The target is a putative pre-16S rRNA nuclease from Gammaproteobacteria, or possibly one domain of it.

Target sequence: MKTNLIMGFDFGTKKIGVAIGQMVTATATPLSIIRVEKGVPNWCMLEKLISQWKPERLVVGLPLNMDDSHSNMSRRALKFSSELENRFGIAVSNVDERLSTFEARQLYKNGRTESSQEELDDKVAALILESWLRDRI

The starting design, a helical minibinder of 63 residues: PDPEVVEAYKIAIKYAMRQGDPEFAQFLIAAVEEGRYADEAREMVRTKSDEEIIAWFQRKARQ

Backbone model:
Amino acid sequence: MKTNLIMGFDFGTKKIGVAIGQMVTATATPLSIIRVEKGVPNWCMLEKLISQWKPERLVVGLPLNMDDSHSNMSRRALKFSSELENRFGIAVSNVDERLSTFEARQLYKNGRTESSQEELDDKVAALILESWLRDRI
Amino acid sequence: PDPEVVEAYKIAIKYAMRQGDPEFAQFLIAAVEEGRYADEAREMVRTKSDEEIIAWFQRKARQ
Repeated sequence: MKTNLIMGFDFGTKKIGVAIGQMVTATATPLSIIRVEKGVPNWCMLEKLISQWKPERLVVGLPLNMDDSHSNMSRRALKFSSELENRFGIAVSNVDERLSTFEARQLYKNGRTESSQEELDDKVAALILESWLRDRI
Repeated sequence: PDPEVVEAYKIAIKYAMRQGDPEFAQFLIAAVEEGRYADEAREMVRTKSDEEIIAWFQRKARQ
């Protein structure tokens, strides 16, 4: 049975944002922020999330350089994508996250410039996933 | 797709996801794909609050 659920990821060296969404309404919801310790994502927590939601596809943002070349971070994101596919057997798509990161920064600046830093990783993951969903309809 | 039907389903699907309720989310996704409750969804988005729309779909999921 197809779930029509898609899980999105904002990869980072210390934190990974996770979001869940679906194709029918092309919307995504922030879900969780996963820690990365010494370069190792918390695979136990990722397994729990994937087991709970059973997504049919995973989407990972690529932080490309402005000239479309790969950065060190985009190469690490691609490595993470490969590990996701190897561990879970779920197809992984990559998406250019430069516009989604820009949108998240605009919301952050407009909404909470005076307070302590709020972690935005799962909100960025939701924007990344929504960008991917919109391009496919 | 009728935008008003989609809007009613978006309200409920977002709620299900925020609550961590995959079964309710899957019910809603299947229902909108199959075109179920389209007339009711269209009417509710015009006349009901978000909370009322969510509760309506929750009752349908229990049937």

The site on the target spans strands (Leu5, Ile20, Gly21, Gln22, Thr27, Thr29, Pro30, Leu31), loops (Thr3, Asn4, Val24, Thr25) and a helix (Gln52, Trp53). All structures and binding changes here are computed predictions, not observations. Each candidate mutates the binder, starting from the best design so far, and is compared with that design.

## Candidate 1

Problem: What does histidine in place of Lys10, in helix 1, do to binding?

Solution: It weakens predicted binding, so lysine stays. Lysine lies against target Thr25 and Thr27, while histidine reaches only Thr27. A long, flexible, charged chain may suit this polar patch better than a ring.

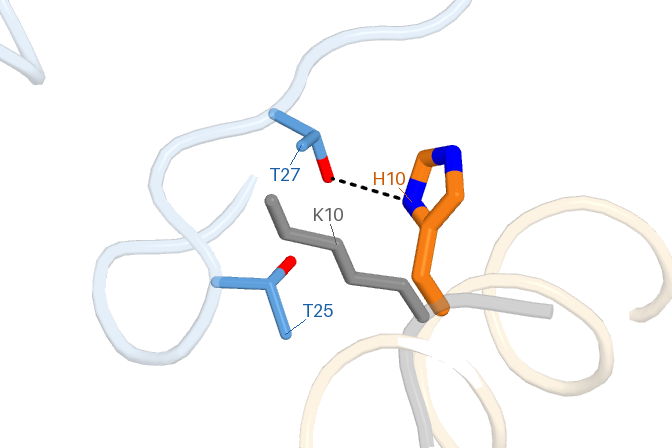
Histidine (orange) in place of Lys10 (gray), with target Thr25 and Thr27 (blue). Throughout, dashed lines are the polar contacts of just the one model drawn; the text follows the consensus of the predictions, so the two can differ.

## Candidate 2

Problem: With glutamine in place of Asp21, in the loop after helix 1, does binding go down?

Solution: Yes, it is predicted to fall, and we discard the mutation. Aspartate only grazes target Trp53, and the mutant cannot be placed reliably, so contacts offer no explanation.

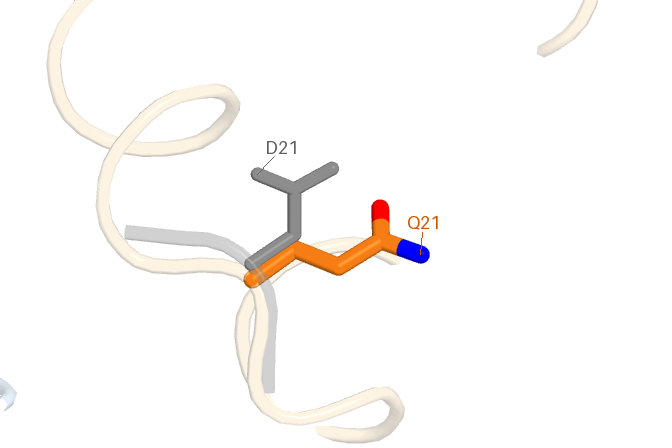
Glutamine in place of Asp21, with no target residue near enough to draw.

## Candidate 3

Problem: In helix 2, do tryptophan in place of Ala25, histidine in place of Gln26 and threonine in place of Glu33 reduce binding?

Solution: Yes, the predicted loss is large, and none is kept. Originally, Ala25 brushes target Trp53, Gln26 meets target Thr3, and Glu33 hydrogen-bonds to target Asn4 and touches Val24. The bulky tryptophan might crowd the interface, but without a trustworthy structure the cause stays open.

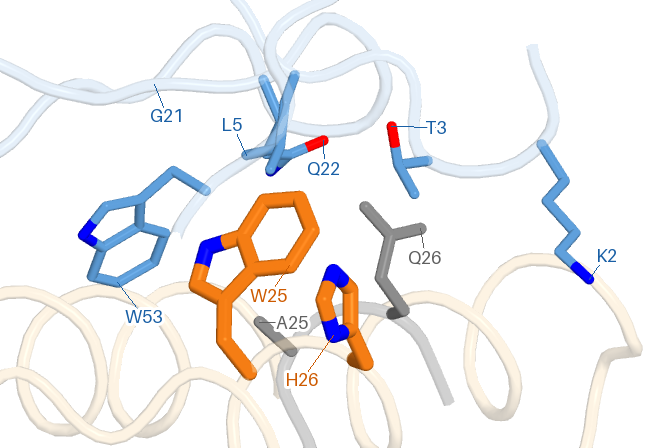
Tryptophan in place of Ala25 and histidine in place of Gln26, near target Thr3, Leu5 and Trp53.

## Candidate 4

Problem: Across helices 1 and 2, do tryptophan in place of Val6, serine in place of Ile13 and valine in place of Ile29 improve binding?

Solution: No, modelled binding is far worse, and we drop them. Val6 originally rests on target Thr25, Ile13 on target Gln22, and Ile29 on target Asn4, Leu5 and Gln22. Shrinking both isoleucines may remove useful nonpolar surface, though the new arrangement is uncertain.

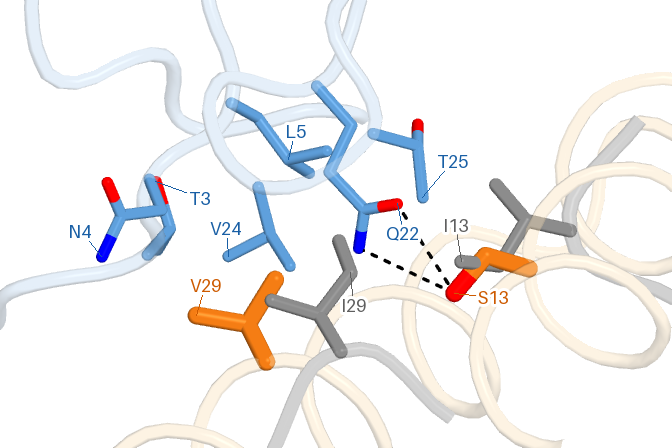
Valine in place of Ile29 and serine in place of Ile13, near target Asn4, Leu5 and Gln22.

## Candidate 5

Problem: Tell me whether phenylalanine in place of Met17, in helix 1, affects binding.

Solution: It seems to: predicted binding improves, and we carry Phe17 forward. The ring keeps methionine's contacts with target Ile20, Gly21, Gln22, Thr29 and Trp53, and also reaches Leu5. A broad, rigid aromatic group probably fills this partly hydrophobic hollow more completely.

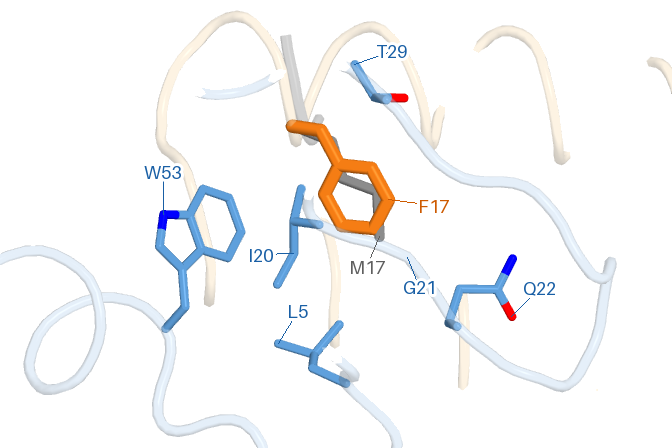
Phenylalanine in place of Met17, among target Leu5, Ile20, Gly21, Gln22, Thr29 and Trp53.

## Candidate 6

Problem: In helix 2, what do serine in place of Pro22 and arginine in place of Glu33 do to affinity?

Solution: They lower predicted affinity and are set aside. Proline sits against target Gln52 and Trp53; serine keeps Trp53 and hydrogen-bonds to the Gln52 backbone. Arginine trades contact with target Val24 for a hydrogen bond to Asn4.

Elsewhere, binder Ile29 gains target Leu5, but Lys10 loses target Thr27 and Gln26 loses its hydrogen bond to the target's Thr3 backbone. New hydrogen bonds, it appears, need not repay what is disturbed.

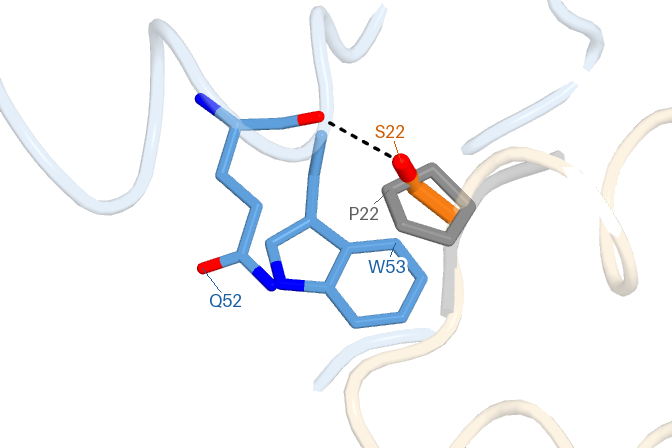
Serine in place of Pro22, beside target Gln52 and Trp53.

## Candidate 7

Problem: What do leucine in place of Ile13, serine in place of Ala16 and valine in place of Ile29 do to binding?

Solution: They weaken computed binding, so none stays. Positions 13 and 29 still meet target Gln22, leucine adds target Thr25, and position 16 still skims target Trp53. However, binder Phe17 loses target Gln22, and Gln26 loses its bond to target Thr3. Modest substitutions may be shifting their neighbours.

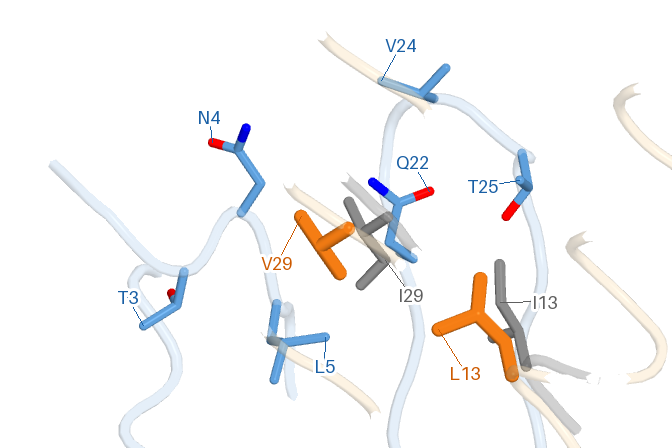
Valine in place of Ile29 and leucine in place of Ile13, near target Gln22, Val24 and Thr25.

## Candidate 8

Problem: With histidine in place of Lys14, asparagine in place of Asp21 and arginine in place of Glu33, does binding go down?

Solution: No, predicted binding goes up instead, and we keep all three. In helix 1, Lys14 hardly reaches target Thr29, whereas histidine lies against it and forms a hydrogen bond. Position 21 still grazes target Trp53, and position 33 still meets target Val24. Histidine's ring nitrogens suit a threonine hydroxyl, making it a plausible contributor, but its effect is not isolated.

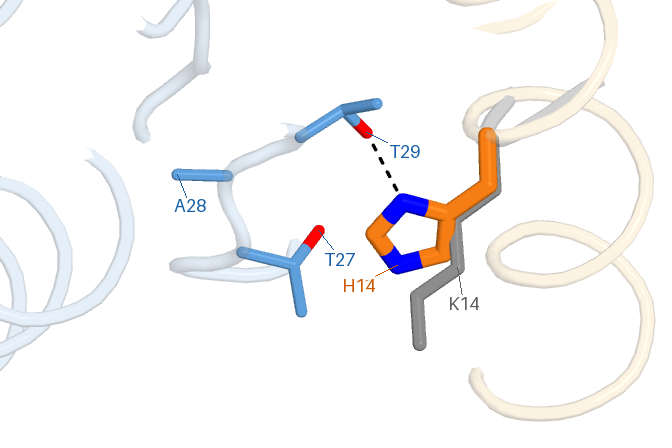
Histidine in place of Lys14, beside target Thr27, Ala28 and Thr29.

## Candidate 9

Problem: Does threonine in place of Arg18, in helix 1, reduce binding?

Solution: No, predicted binding holds, and Arg18 stays. Either side chain makes only glancing contact with target Thr29 in this comparison, which may explain why length and charge matter little.

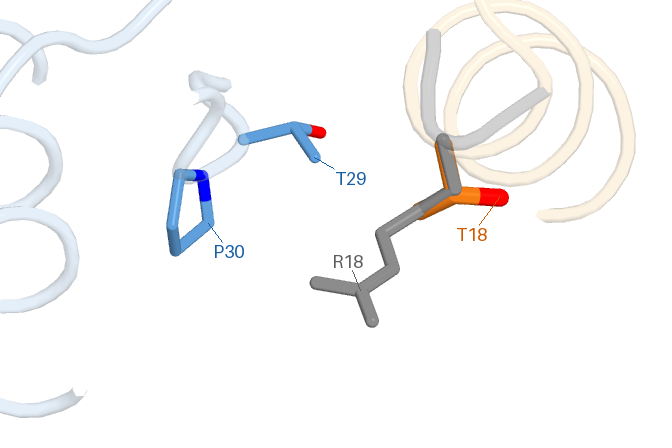
Threonine in place of Arg18, near target Thr29 and Pro30.

## Candidate 10

Problem: Does aspartate in place of Asn21, in the loop, improve binding?

Solution: No, the prediction is roughly neutral, and Asn21 stays. Both residues just brush target Trp53. This reversal suggests that candidate 8 owes little to its asparagine.

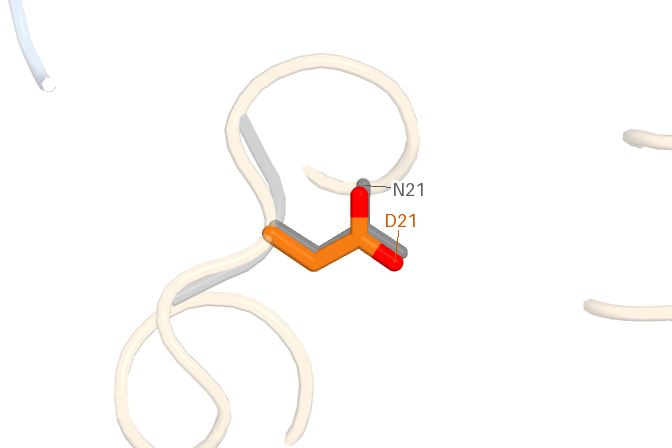
Aspartate in place of Asn21, with no target residue close enough to show.

## Candidate 11

Problem: Tell me whether leucine in place of Val6, in helix 1, and valine in place of Ala25, in helix 2, affect binding.

Solution: They seem to: modelled binding improves, and both join the best design so far. Valine settles against target Trp53, which alanine scarcely reaches, while position 6 loosens its contact with target Thr25. Binder Ile29 gains target Val24, and Pro22 loses target Gln52. Better nonpolar packing against the tryptophan ring could explain the gain, though neither mutation is tested alone.

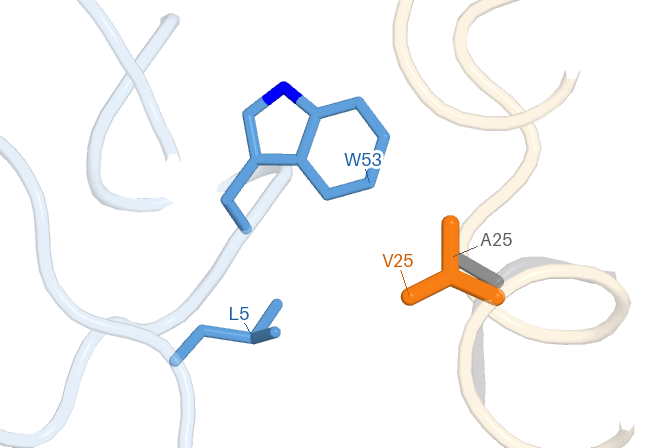
Valine in place of Ala25, beside target Leu5 and Trp53.

## Candidate 12

Problem: What do arginine in place of Lys10, leucine in place of Ile13 and phenylalanine in place of Trp56 do to affinity?

Solution: Nothing meaningful; predicted affinity holds steady, and none is adopted. Arginine keeps target Thr27 but loses Thr25, position 13 touches the target only lightly, and position 56, in helix 4, has no lasting contact either way. Binder Arg33 gains target Asn4, while Phe17 loses target Gly21. Arginine may be tolerated because, like lysine, it is long and positive.

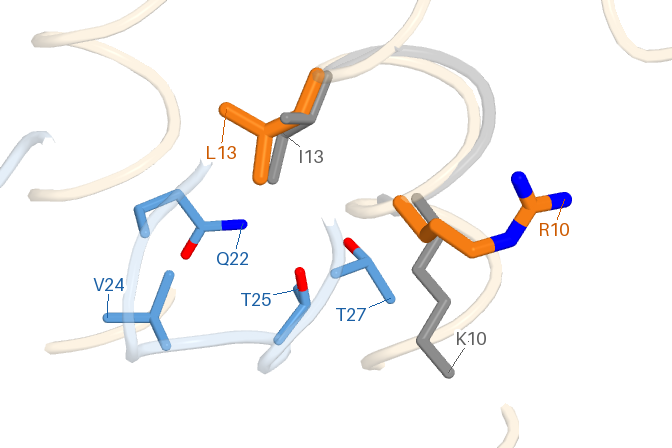
Arginine in place of Lys10 and leucine in place of Ile13, near target Gln22, Val24, Thr25 and Thr27.

## Candidate 13

Problem: What does alanine in place of Val32, in helix 2, do to binding?

Solution: Nothing notable is predicted, and Val32 stays. Alanine only skims target Val24, where valine sits closely, and binder Ile29 loses Val24 too. These particular contacts appear dispensable.

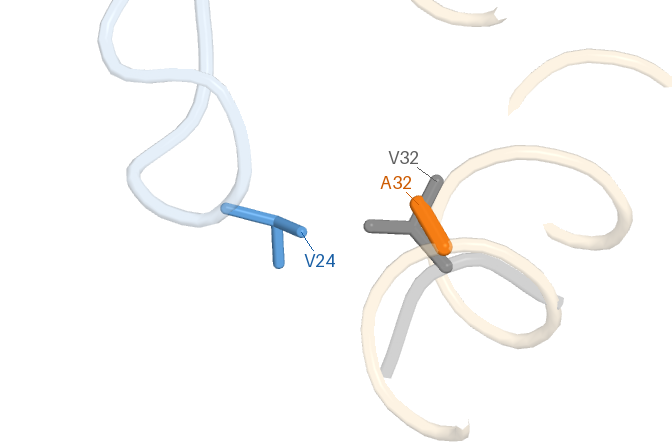
Alanine in place of Val32, beside target Val24.

## Candidate 14

Problem: With methionine in place of Phe17 and glutamine in place of Arg33, does binding go down?

Solution: Yes, predicted binding falls sharply, and we keep neither. Methionine loses target Leu5 and Trp53, while glutamine preserves contact with target Val24. Binder His14 loses both its packing and its hydrogen bond with target Thr29, and Ile29 loses target Val24. New contacts from Ile13 to target Gln22 and from Pro22 to target Gln52 do not compensate. Together with candidate 5, this suggests that the ring anchors the interface.

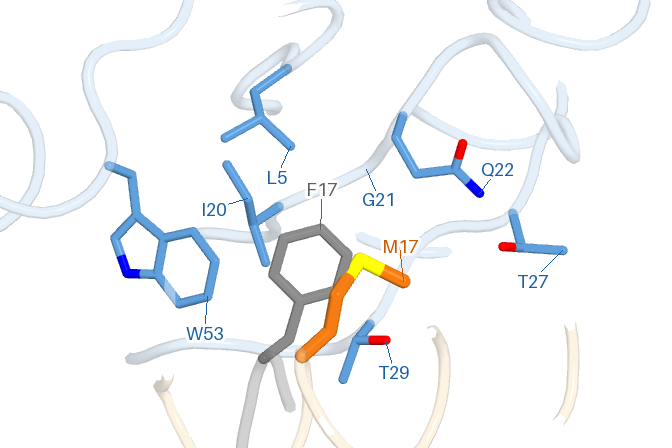
Methionine in place of Phe17, among target Leu5, Ile20, Gln22, Thr29 and Trp53.

## Candidate 15

Problem: Do leucine in place of Phe17, histidine in place of Asn21 and alanine in place of Val25 reduce binding?

Solution: Yes, they greatly reduce computed binding and are dropped. Leucine retains only target Ile20 and Trp53, alanine loses Trp53, and position 21 still just grazes it. Binder His14 again loses target Thr29, and Ile29 loses target Val24, although Ile13 gains target Gln22 and both Ile29 and Arg33 reach target Asn4. The smaller side chains probably leave the centre of the interface underfilled.

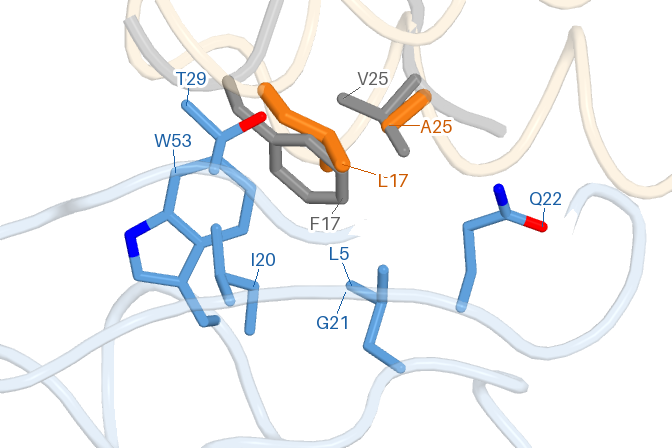
Leucine in place of Phe17 and alanine in place of Val25, near target Leu5, Ile20 and Trp53.

## Candidate 16

Problem: Does tyrosine in place of Lys10 improve binding?

Solution: No, it makes predicted binding far worse, so lysine stays. Tyrosine keeps target Thr27 and loses Thr25. Arginine does the same in a neutral candidate, so that loss alone seems insufficient. As with histidine, giving up flexibility or positive charge may be the cost.

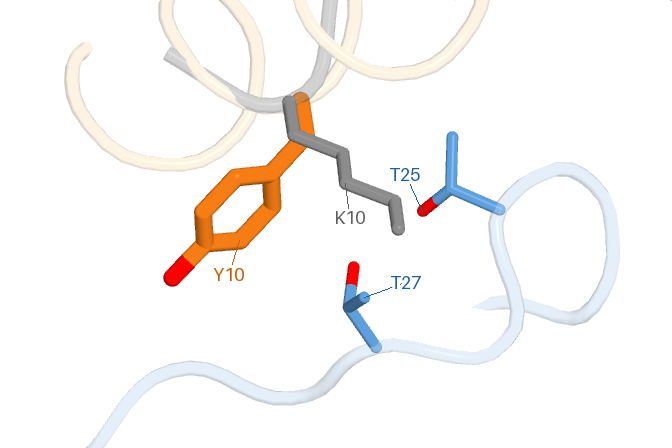
Tyrosine in place of Lys10, beside target Thr25 and Thr27.

## Candidate 17

Problem: Tell me whether tryptophan in place of Lys10, arginine in place of Gln26 and leucine in place of Ile29 affect binding.

Solution: They seem to: modelled binding weakens greatly, and none is kept. Beforehand, Lys10 meets target Thr25 and Thr27, Gln26 hydrogen-bonds to target Thr3, and Ile29 rests on target Gln22 and Val24. No dependable structure emerges afterwards. Another ring at position 10 is a suspect, but any of the mutations could contribute.

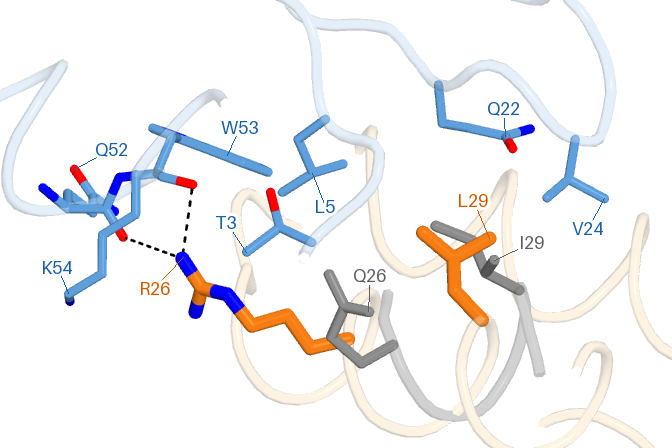
Arginine in place of Gln26 and leucine in place of Ile29, near target Thr3, Gln22, Val24 and Trp53.

## Candidate 18

Problem: In helix 2, what do leucine in place of Gln26, isoleucine in place of Val32 and glutamine in place of Arg33 do to affinity?

Solution: They lower predicted affinity steeply, and we discard them. Positions 32 and 33 keep target Val24, and glutamine adds target Met1. Leucine still touches target Thr3, but its side chain cannot make Gln26's hydrogen bond to the backbone there. That loss is a plausible cause, though not an isolated one.

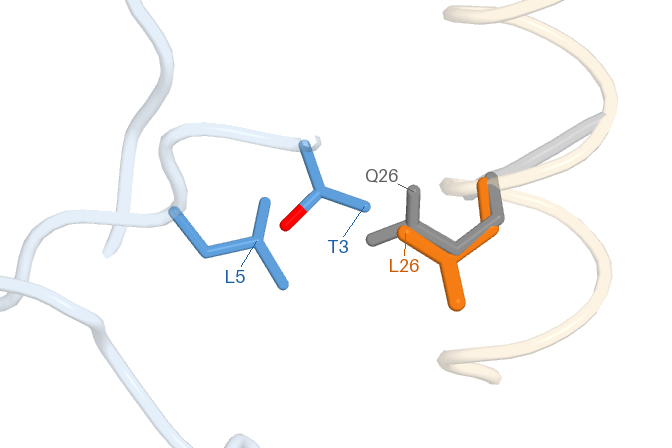
Leucine in place of Gln26, beside target Thr3 and Leu5.

## What the target wants

The best design overall is candidate 11, predicted to bind far better than the start. It carries the new residues Leu6, His14, Phe17, Asn21, Val25 and Arg33.

Final sequence: PDPEVLEAYKIAIHYAFRQGNPEFVQFLIAAVREGRYADEAREMVRTKSDEEIIAWFQRKARQ

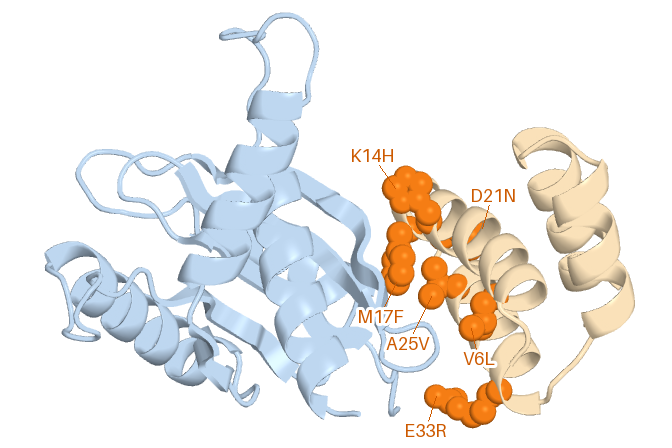
The final complex, with the target pale blue, the binder pale orange and the side chains that differ from the start as orange spheres.

The predictions most clearly favor phenylalanine at binder position 17, spanning the target's strands and Trp53, and a long, positive side chain at position 10, beside target Thr25 and Thr27. On the less direct evidence of combined mutations, they favor valine at 25 and proline at 22 against target Trp53, and isoleucine at 29 against target Gln22. Around these, they favor hydrogen bonds from His14 to target Thr29 and from Gln26 to the target's Thr3 backbone.

The binder appears to tolerate threonine at 18, alanine at 32, and either aspartate or asparagine at 21. The predictions argue against rings at 10, methionine or leucine at 17, and glutamine at 21, and suggest caution with a very bulky residue at 25 or any change that sacrifices those hydrogen bonds.